# Redesigning a minibinder against ribose-phosphate diphosphokinase

The surface covered by this binder was a stretch of β-strands, neighbouring loops and helices on ribose-phosphate diphosphokinase from *Desulfosarcina cetonica*. Every structure here was computed, and every verdict on binding came from a predicted score for the interface, with nothing measured.

Target: MVGNVAGRDAVIFEDEISTGGTLISTIETLRAAGARTVHAGAVHGVLCGPAIERLRDAPIDSIVVTNTVHVAPAKRLDKLTVLTVAPLFASAIERIHSGESVGALFE

Starting minibinder: RPVIVNEMLAARLRPDRFVVAVSRPITEEKIRAGLLLFLAFKEIEEEDEEIDSETREERFAELAEGIRRFLRQ

Folding the sequences together gives this model.
């Protein structure tokens, strides 16, 4: 399925950001398609190699990672937020394991 | 296969990534909630390496639909 992001806000969800290369490519695609704002959320913020330099310069409005991978102070950026996720994560796992709908977590 | 909300270019995205586009402003709170759900799904998938690909796709689609519904609010 193909979507239209022109004039809309877009959020990219990934399992991890390592060197940032594929994330940068996705950001550029969304901007070229006319996205008004671009945001990213990734489960693991590995952030190795040129990742921080790439993300600092990238046309992305905000980036969120979790504390599943330690993010050293030297890797922090104003656009980067690191979430502590343990309590909500445990609740979500219980619901998925029991076969319950994950939609209830949004209520 | 990733699930795309609001007519994104799904064929250009990797299987472990999807994009949600909405007409209403995205807030940090909504990104946090969506990411926490995505995190929970990924951690369960990693713990259950014996599930088949069809079951994995169903769980991924359920997660993506939950995120889509939340972001439309």
């Amino acid at each position: 399925m193909v979507g239209n992001v022109a004039g809309r806000d877009a959020v990219i969800f990934e399992d991890e950001i390592s060197t940032g290369g594929t994330l940068i490519s996705t950001i550029e695609t969304l901007r070229a398609a006319g996205a008004r704002t671009v945001h990213a959320g990734a489960v693991h913020g590995v952030l190795c190699g040129p990742a921080i330099e790439r993300l600092r310069d990238a046309p992305i409005d905000s980036i969120v990672v979790t504390n599943t991978v330690h993010v050293a102070p030297a890797k922090r950026l104003d656009k980067l937020t690191v979430l502590t996720v343990a309590p909500l994560f445990a609740s979500a796992i219980e619901r998925i394991h029991s076969g319950e709908s994950v939609g209830a977590l949004f209520e | 296969r990733p699930v795309i909300v609001n007519e994104m270019l799904a064929a250009r995205l990797r299987p472990d990534r999807f994009v949600v586009a909405v007409s209403r402003p995205i807030t940090e709170e909504k990104i946090r909630a969506g990411l926490l759900l995505f995190l929970a799904f990924k951690e369960i998938e990693e713990e259950d390496e014996e599930i088949d690909s069809e079951t994995r796709e169903e769980r991924f689609a359920e997660l993506a639909e939950g995120i889509r519904r939340f972001l439309r609010q």

The 73-residue starting design could not be placed reliably on the target. Each variant was built on the running best and compared with it, and all replacements were in the binder.

## Val5Ile + Val19Ile

This pair was predicted to bind better than the start and became the running best. The binder now settled into place, with Ile19 on its strand resting against target Ile12 and Leu30. Ile5, in the first helix, made no lasting contact. Extra hydrophobic bulk at 19 was a plausible cause, though it was not tested alone.

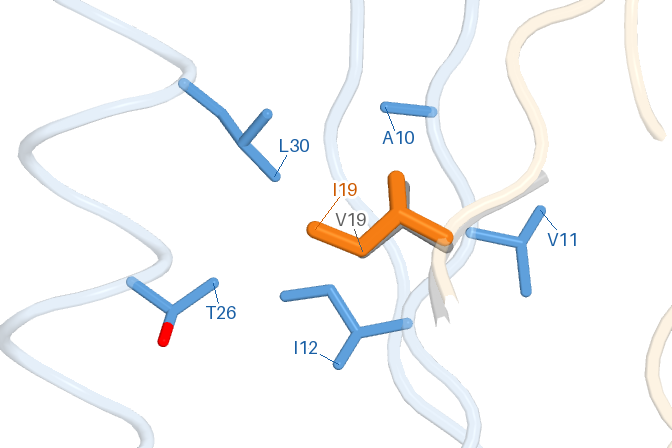
Val19Ile near target Ile12 and Leu30, with the old side chain gray, the new one orange and target residues blue. Only one of the repeated predictions is pictured each time, with dashes for its possible hydrogen bonds; the text goes by what most predictions agree on, which may be fewer bonds.

## Pro15Leu + Ile26Leu + Glu46Ala + Glu65Arg

Superior by the score, these four were carried forward. Only loop position 26 touched the target. Leucine kept the backbone hydrogen bond to target Asp9 and the contacts with Val11 and His39, and added Ala10. Binder Ile31 lost target Val64, so the contacts gave no clear explanation.

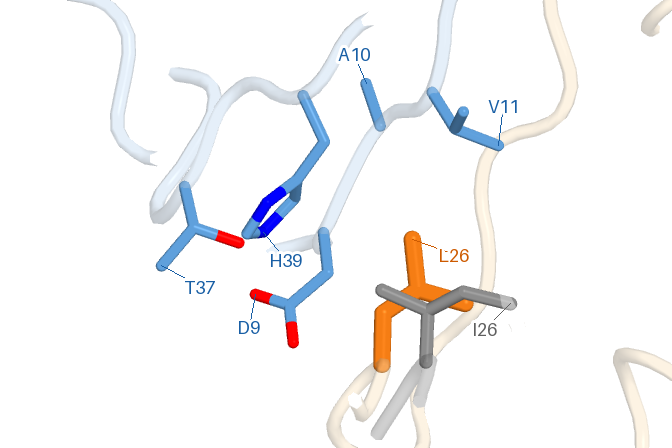
Ile26Leu beside target Asp9, Ala10, Val11 and His39.

## Ser23Glu + Ile31Val + Leu63Phe

The variant was predicted to bind better and took over as the running best. In the loop, Glu23 added a salt bridge to target Arg8. In the third helix, Phe63 reached target Val102 and Leu105 as well as the Phe106 that leucine had touched. The smaller Val31 kept target His39 but lost Val11. Either the charge pairing or the wider hydrophobic contact may have helped.

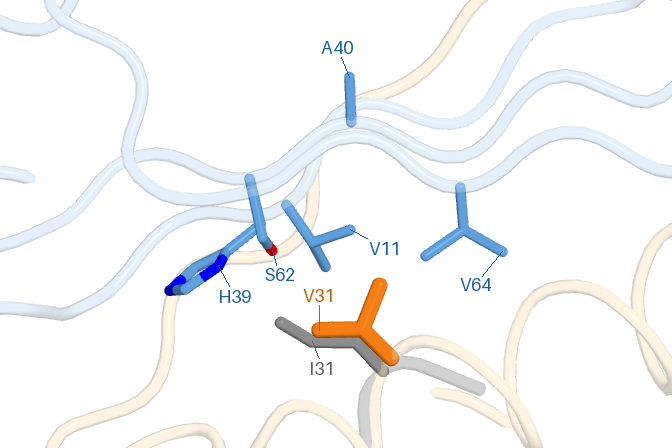
Ile31Val near target Val11 and His39.

## Arg24Tyr + Ala40Phe

This combination was inferior by the score and was dropped. Phe40, in the second helix, extended alanine's contact with target Phe89 to Ile93 and Leu105, while position 24 stayed peripheral. Binder Glu23 lost its backbone hydrogen bond to target Arg36, which may have outweighed the added packing.

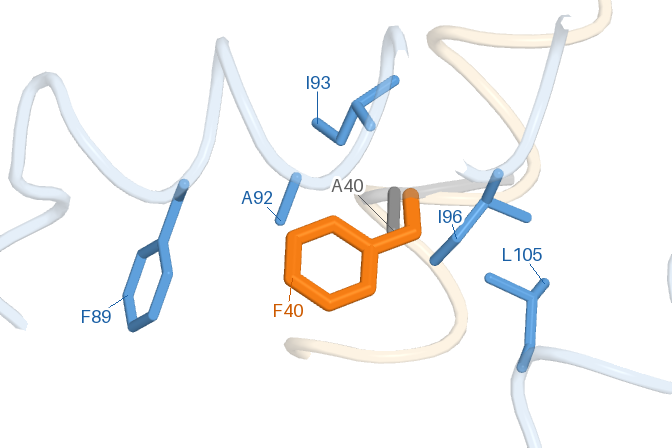
Ala40Phe facing target Phe89, Ile93 and Leu105.

## Arg32Ala

Alone, this replacement was predicted to bind better, and it was kept. Arginine in the second helix had lain against target Val64 and Leu83; alanine touched only Leu83. Binder Ala21, Glu28 and Val31 gained contacts with target Ala10, Thr81 and Val11, respectively. Removing a long, charged side chain from a hydrophobic surface probably let the helix sit more snugly.

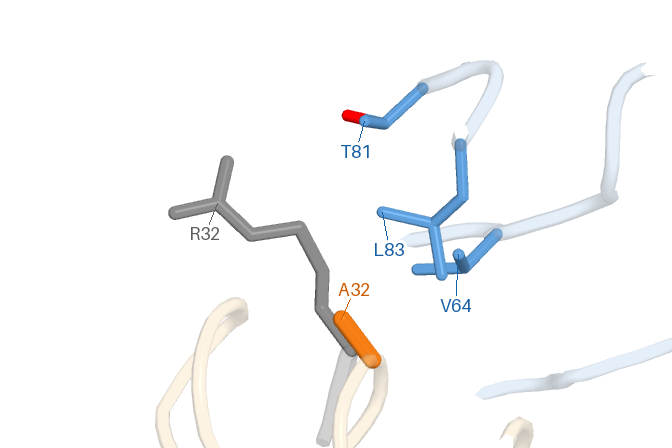
Arg32Ala next to target Val64, Thr81 and Leu83.

## Val22Thr + Glu43Ser

These two were predicted to bind worse, leaving the running best unchanged. Thr22 preserved the strand's backbone pairing with target Asp9, but Ser43 lost glutamate's contact with target Ile93. Binder Ala21 and Ile67 also lost contacts, so thinner packing was a possible cause.

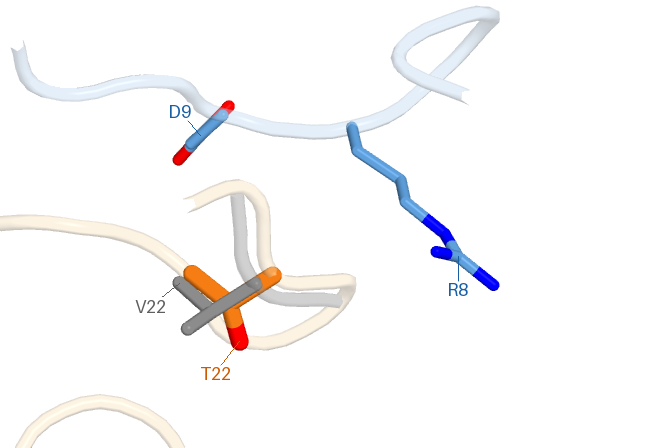
Val22Thr alongside target Arg8 and Asp9.

## Arg1Ser + Glu28Thr

The score rated this variant superior, making it the running best. Ser1 gave up arginine's glancing contacts with target Asn4 and Arg8. Thr28 lost glutamate's hydrogen bond to target Thr81 and only brushed Ser62, Val64 and Thr81. These contacts did not explain the gain.

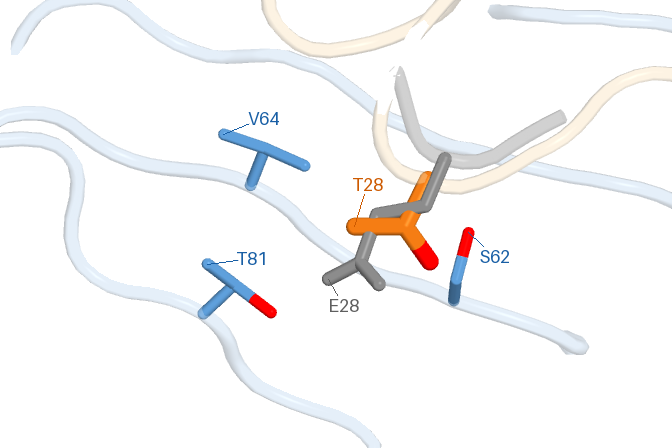
Glu28Thr near target Ser62, Val64 and Thr81.

## Arg59Asn + Phe63Ala

Predicted to bind far worse, this pair was discarded. Arg59 had leaned on target Val102, and Phe63 had covered Val102, Leu105 and Phe106. Neither shorter side chain held on to the target, suggesting that the third helix needed reach to cover this hydrophobic patch.

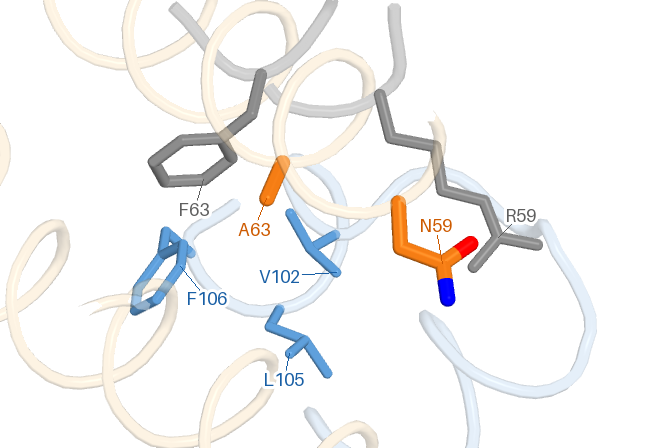
Arg59Asn + Phe63Ala opposite target Val102, Leu105 and Phe106.

## Val20Ile + Phe38Val

This variant was superior by the score and became the running best. Ile20 retained the backbone pairing with target Val11. Val38, in the second helix, kept target Phe13 but released Glu14 and Val43, and binder Lys42 now met Val43. The smaller residue may have made room for the lysine. The gain came despite binder Arg68 approaching the like-charged target Arg8.

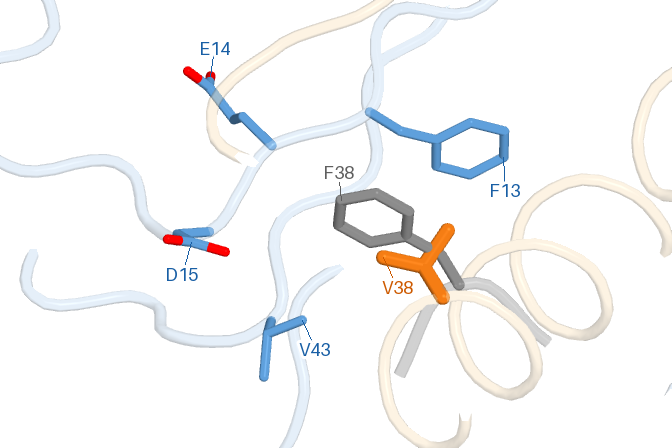
Phe38Val near target Phe13, Glu14, Asp15 and Val43.

## Ile20Trp + Ile44Tyr

The two aromatics were predicted to bind far worse and were rejected. Trp20 kept its backbone pairing and added target Phe13. Tyr44 stayed on target Ile96 but traded Leu105 for Val102, and binder Lys42 lost target Val43. Either ring may have been too bulky for its site.

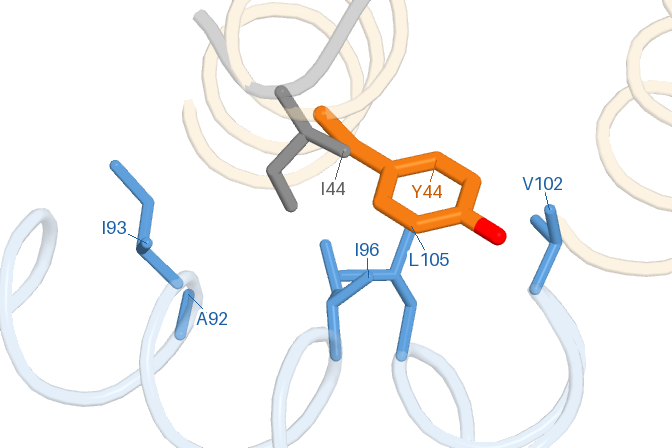
Ile44Tyr among target Ile96, Val102 and Leu105.

## Ala32Tyr

This single replacement was far inferior by the score, so alanine stayed. Tyrosine added target Leu88 to the Leu83 contact, but binder Leu35 lost target Val43, and binder Arg17 lost its hydrogen bonds to target Thr22. With both arginine and tyrosine trailing alanine, position 32 appeared to need a small side chain.

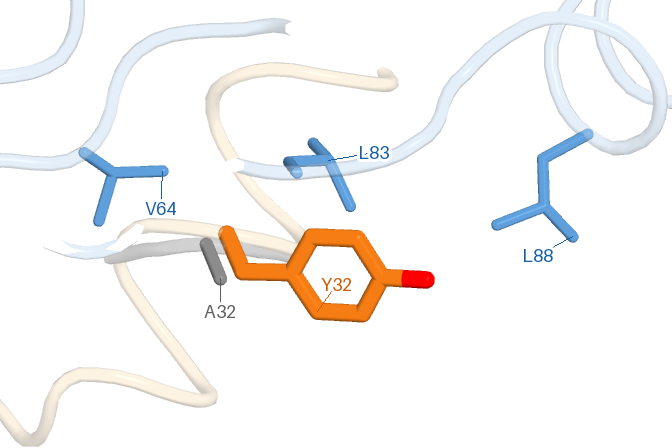
Ala32Tyr beside target Val64, Leu83 and Leu88.

## Phe41Leu

Leucine here was predicted to bind far worse and was not kept. Phe41, in the second helix, had touched target Val102, which leucine failed to do. The binder shifted, and its Leu35 lost target Val43, Val65 and Thr66. The ring seemed to help position the whole helix.

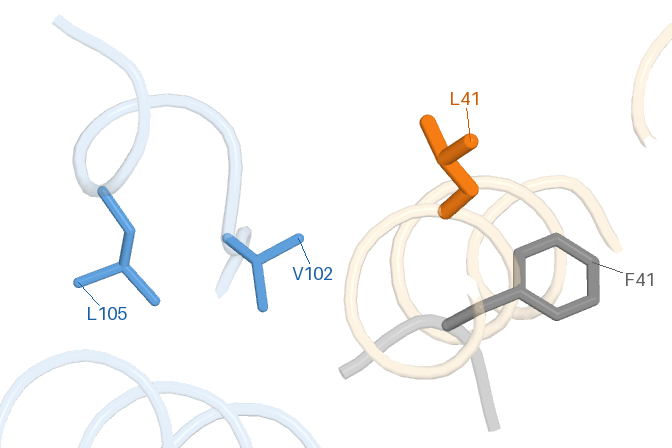
Phe41Leu near target Val102 and Leu105.

## Leu26Tyr + Phe70Leu

By the score this variant was far inferior, and it was dropped. No reliable binding arrangement remained. Leu26 had nestled against target Asp9, Ala10, Val11 and His39, whereas Phe70 had only grazed target Phe106. Crowding at 26 was plausible, but the two effects could not be separated.

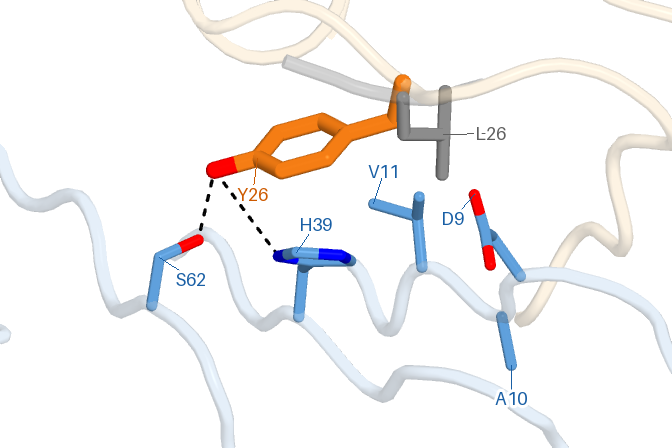
Leu26Tyr by target Asp9, Ala10, Val11 and His39.

## Ala21Ser + Ile44Ala

The pair was predicted to bind worse and was set aside. Ser21, on the strand, added hydrogen bonds to target Asn4 and Arg8. However, Ala44 lost target Leu105 while keeping Ile96, and binder Arg17 lost its bonds to target Thr22. The new polar contacts apparently did not make up for those losses.

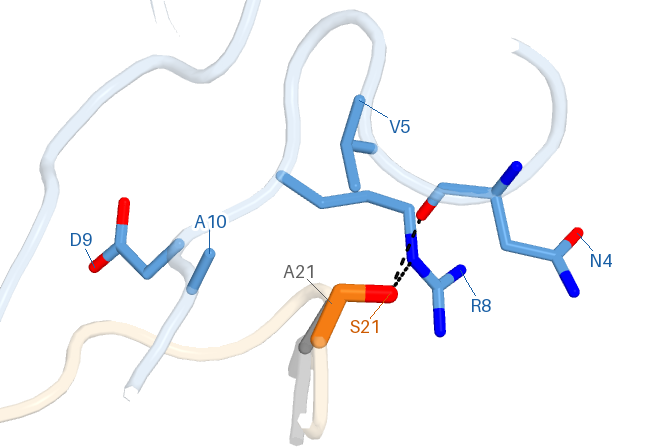
Ala21Ser near target Asn4, Val5, Arg8 and Ala10.

## Leu26Glu + Ile67Glu

Far inferior by the score, this variant was also discarded. The binder could no longer be placed with confidence. Leu26 had sat by target Val11 and the acidic Asp9, and Ile67 against target Phe13 and Phe106. Burying a negative charge at either site was likely costly.

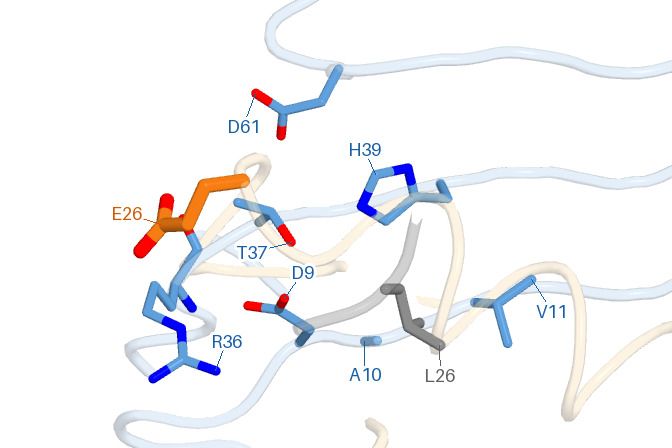
Leu26Glu, laid onto the earlier design's pose, near target Asp9, Val11 and His39.

## Lys42Tyr

Tyrosine was predicted to bind worse, so lysine was retained. Lys42 had formed a salt bridge with target Asp15 while lying against Val43, and tyrosine did neither. Some contacts appeared elsewhere, but the third helix lost several with target Val102 and Leu105. Lysine's charged tip and nonpolar stem seemed to suit this site.

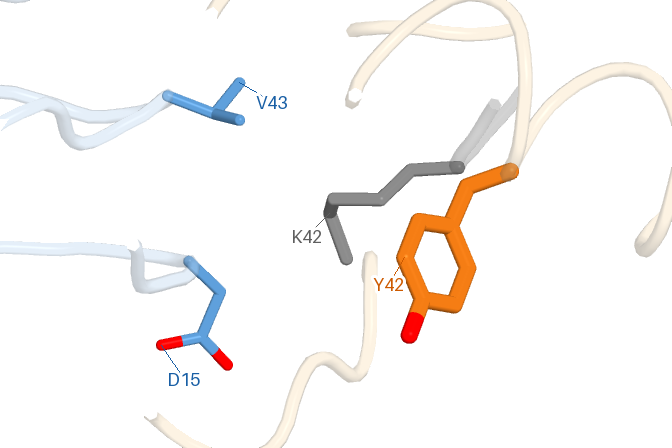
Lys42Tyr next to target Asp15 and Val43.

## Phe18Gln

This replacement was far inferior by the score and was rejected. Gln18 maintained the strand's backbone pairing with target Phe13 but lost the side-chain contact with it. Binder Leu39, Phe41 and Lys42 lost contacts too, suggesting that the aromatic ring supported packing beyond its own position.

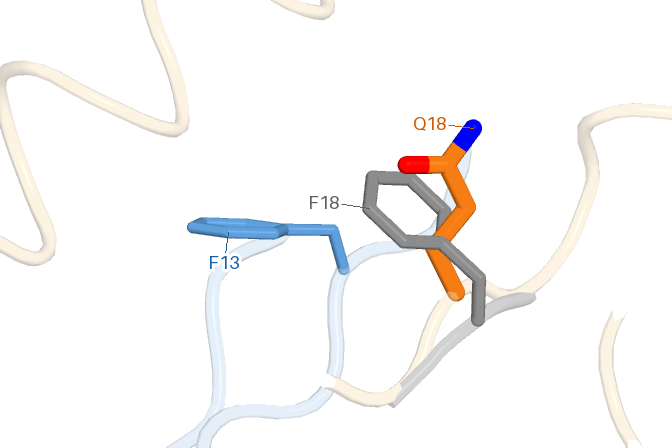
Phe18Gln beside target Phe13.

## Val31Met + Ile67Phe

These larger residues were predicted to bind far worse and were not adopted. The model no longer gave a dependable placement. Val31 had fitted against target Val11, His39 and Val64, and Ile67 against target Phe13 and Phe106. Both replacements were hydrophobic, so size or shape was the likelier problem.

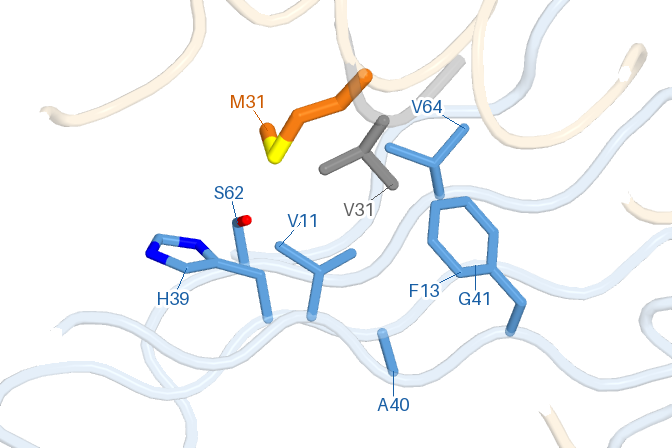
Val31Met among target Val11, His39 and Val64.

## The best design overall

The Val20Ile + Phe38Val variant, carrying every earlier accepted replacement, finished on top. It had a confidently modelled interface and was predicted to bind far better than the start.

Final minibinder: SPVIINEMLAARLRLDRFIIAVERPLTTEKVAAGLLLVLAFKEIEAEDEEIDSETREERFAEFARGIRRFLRQ

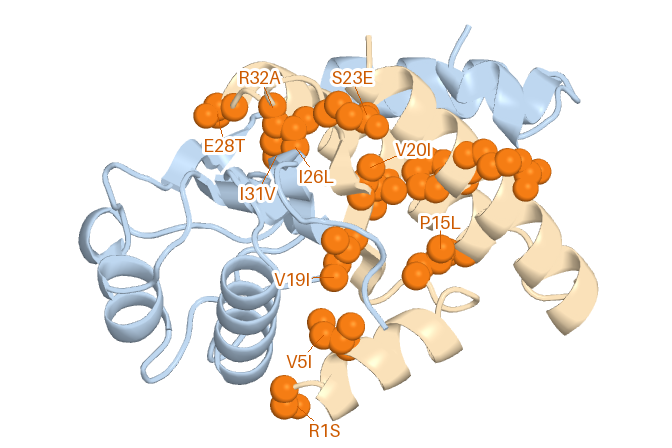
The final complex, with the target pale blue, the binder pale orange and side chains that differ from the start as orange spheres.

## What this target wants from a binder

The predictions favored a binder strand whose positions 18, 20 and 22 paired backbones with target Phe13, Val11 and Asp9. The preferred side chains were aromatic at 18 and aliphatic at 19, followed by leucine at loop position 26.

On the helices, they favored a compact Val31 and a small Ala32, with Leu35 spread across target Phe13, Val43 and Val64. Binder Phe41, Ile44, Phe63 and Ile67 covered the hydrophobic patch around target Ile96, Val102, Leu105 and Phe106. Binder Arg17, Glu23 and Lys42 supplied charges complementary to target Glu14, Arg8 and Asp15, respectively.

The clearest things to avoid, each tested alone, were bulk at 32 and loss of Phe18, Phe41 or Lys42. Combined replacements also argued, less certainly, against large rings at 20, 26, 40, 44 and 67, methionine at 31, acids at 26 and 67, and trimming 44, 59 or 63. Overall, the predictions favored side chains sized to their sites, since extra local contact often came with losses elsewhere.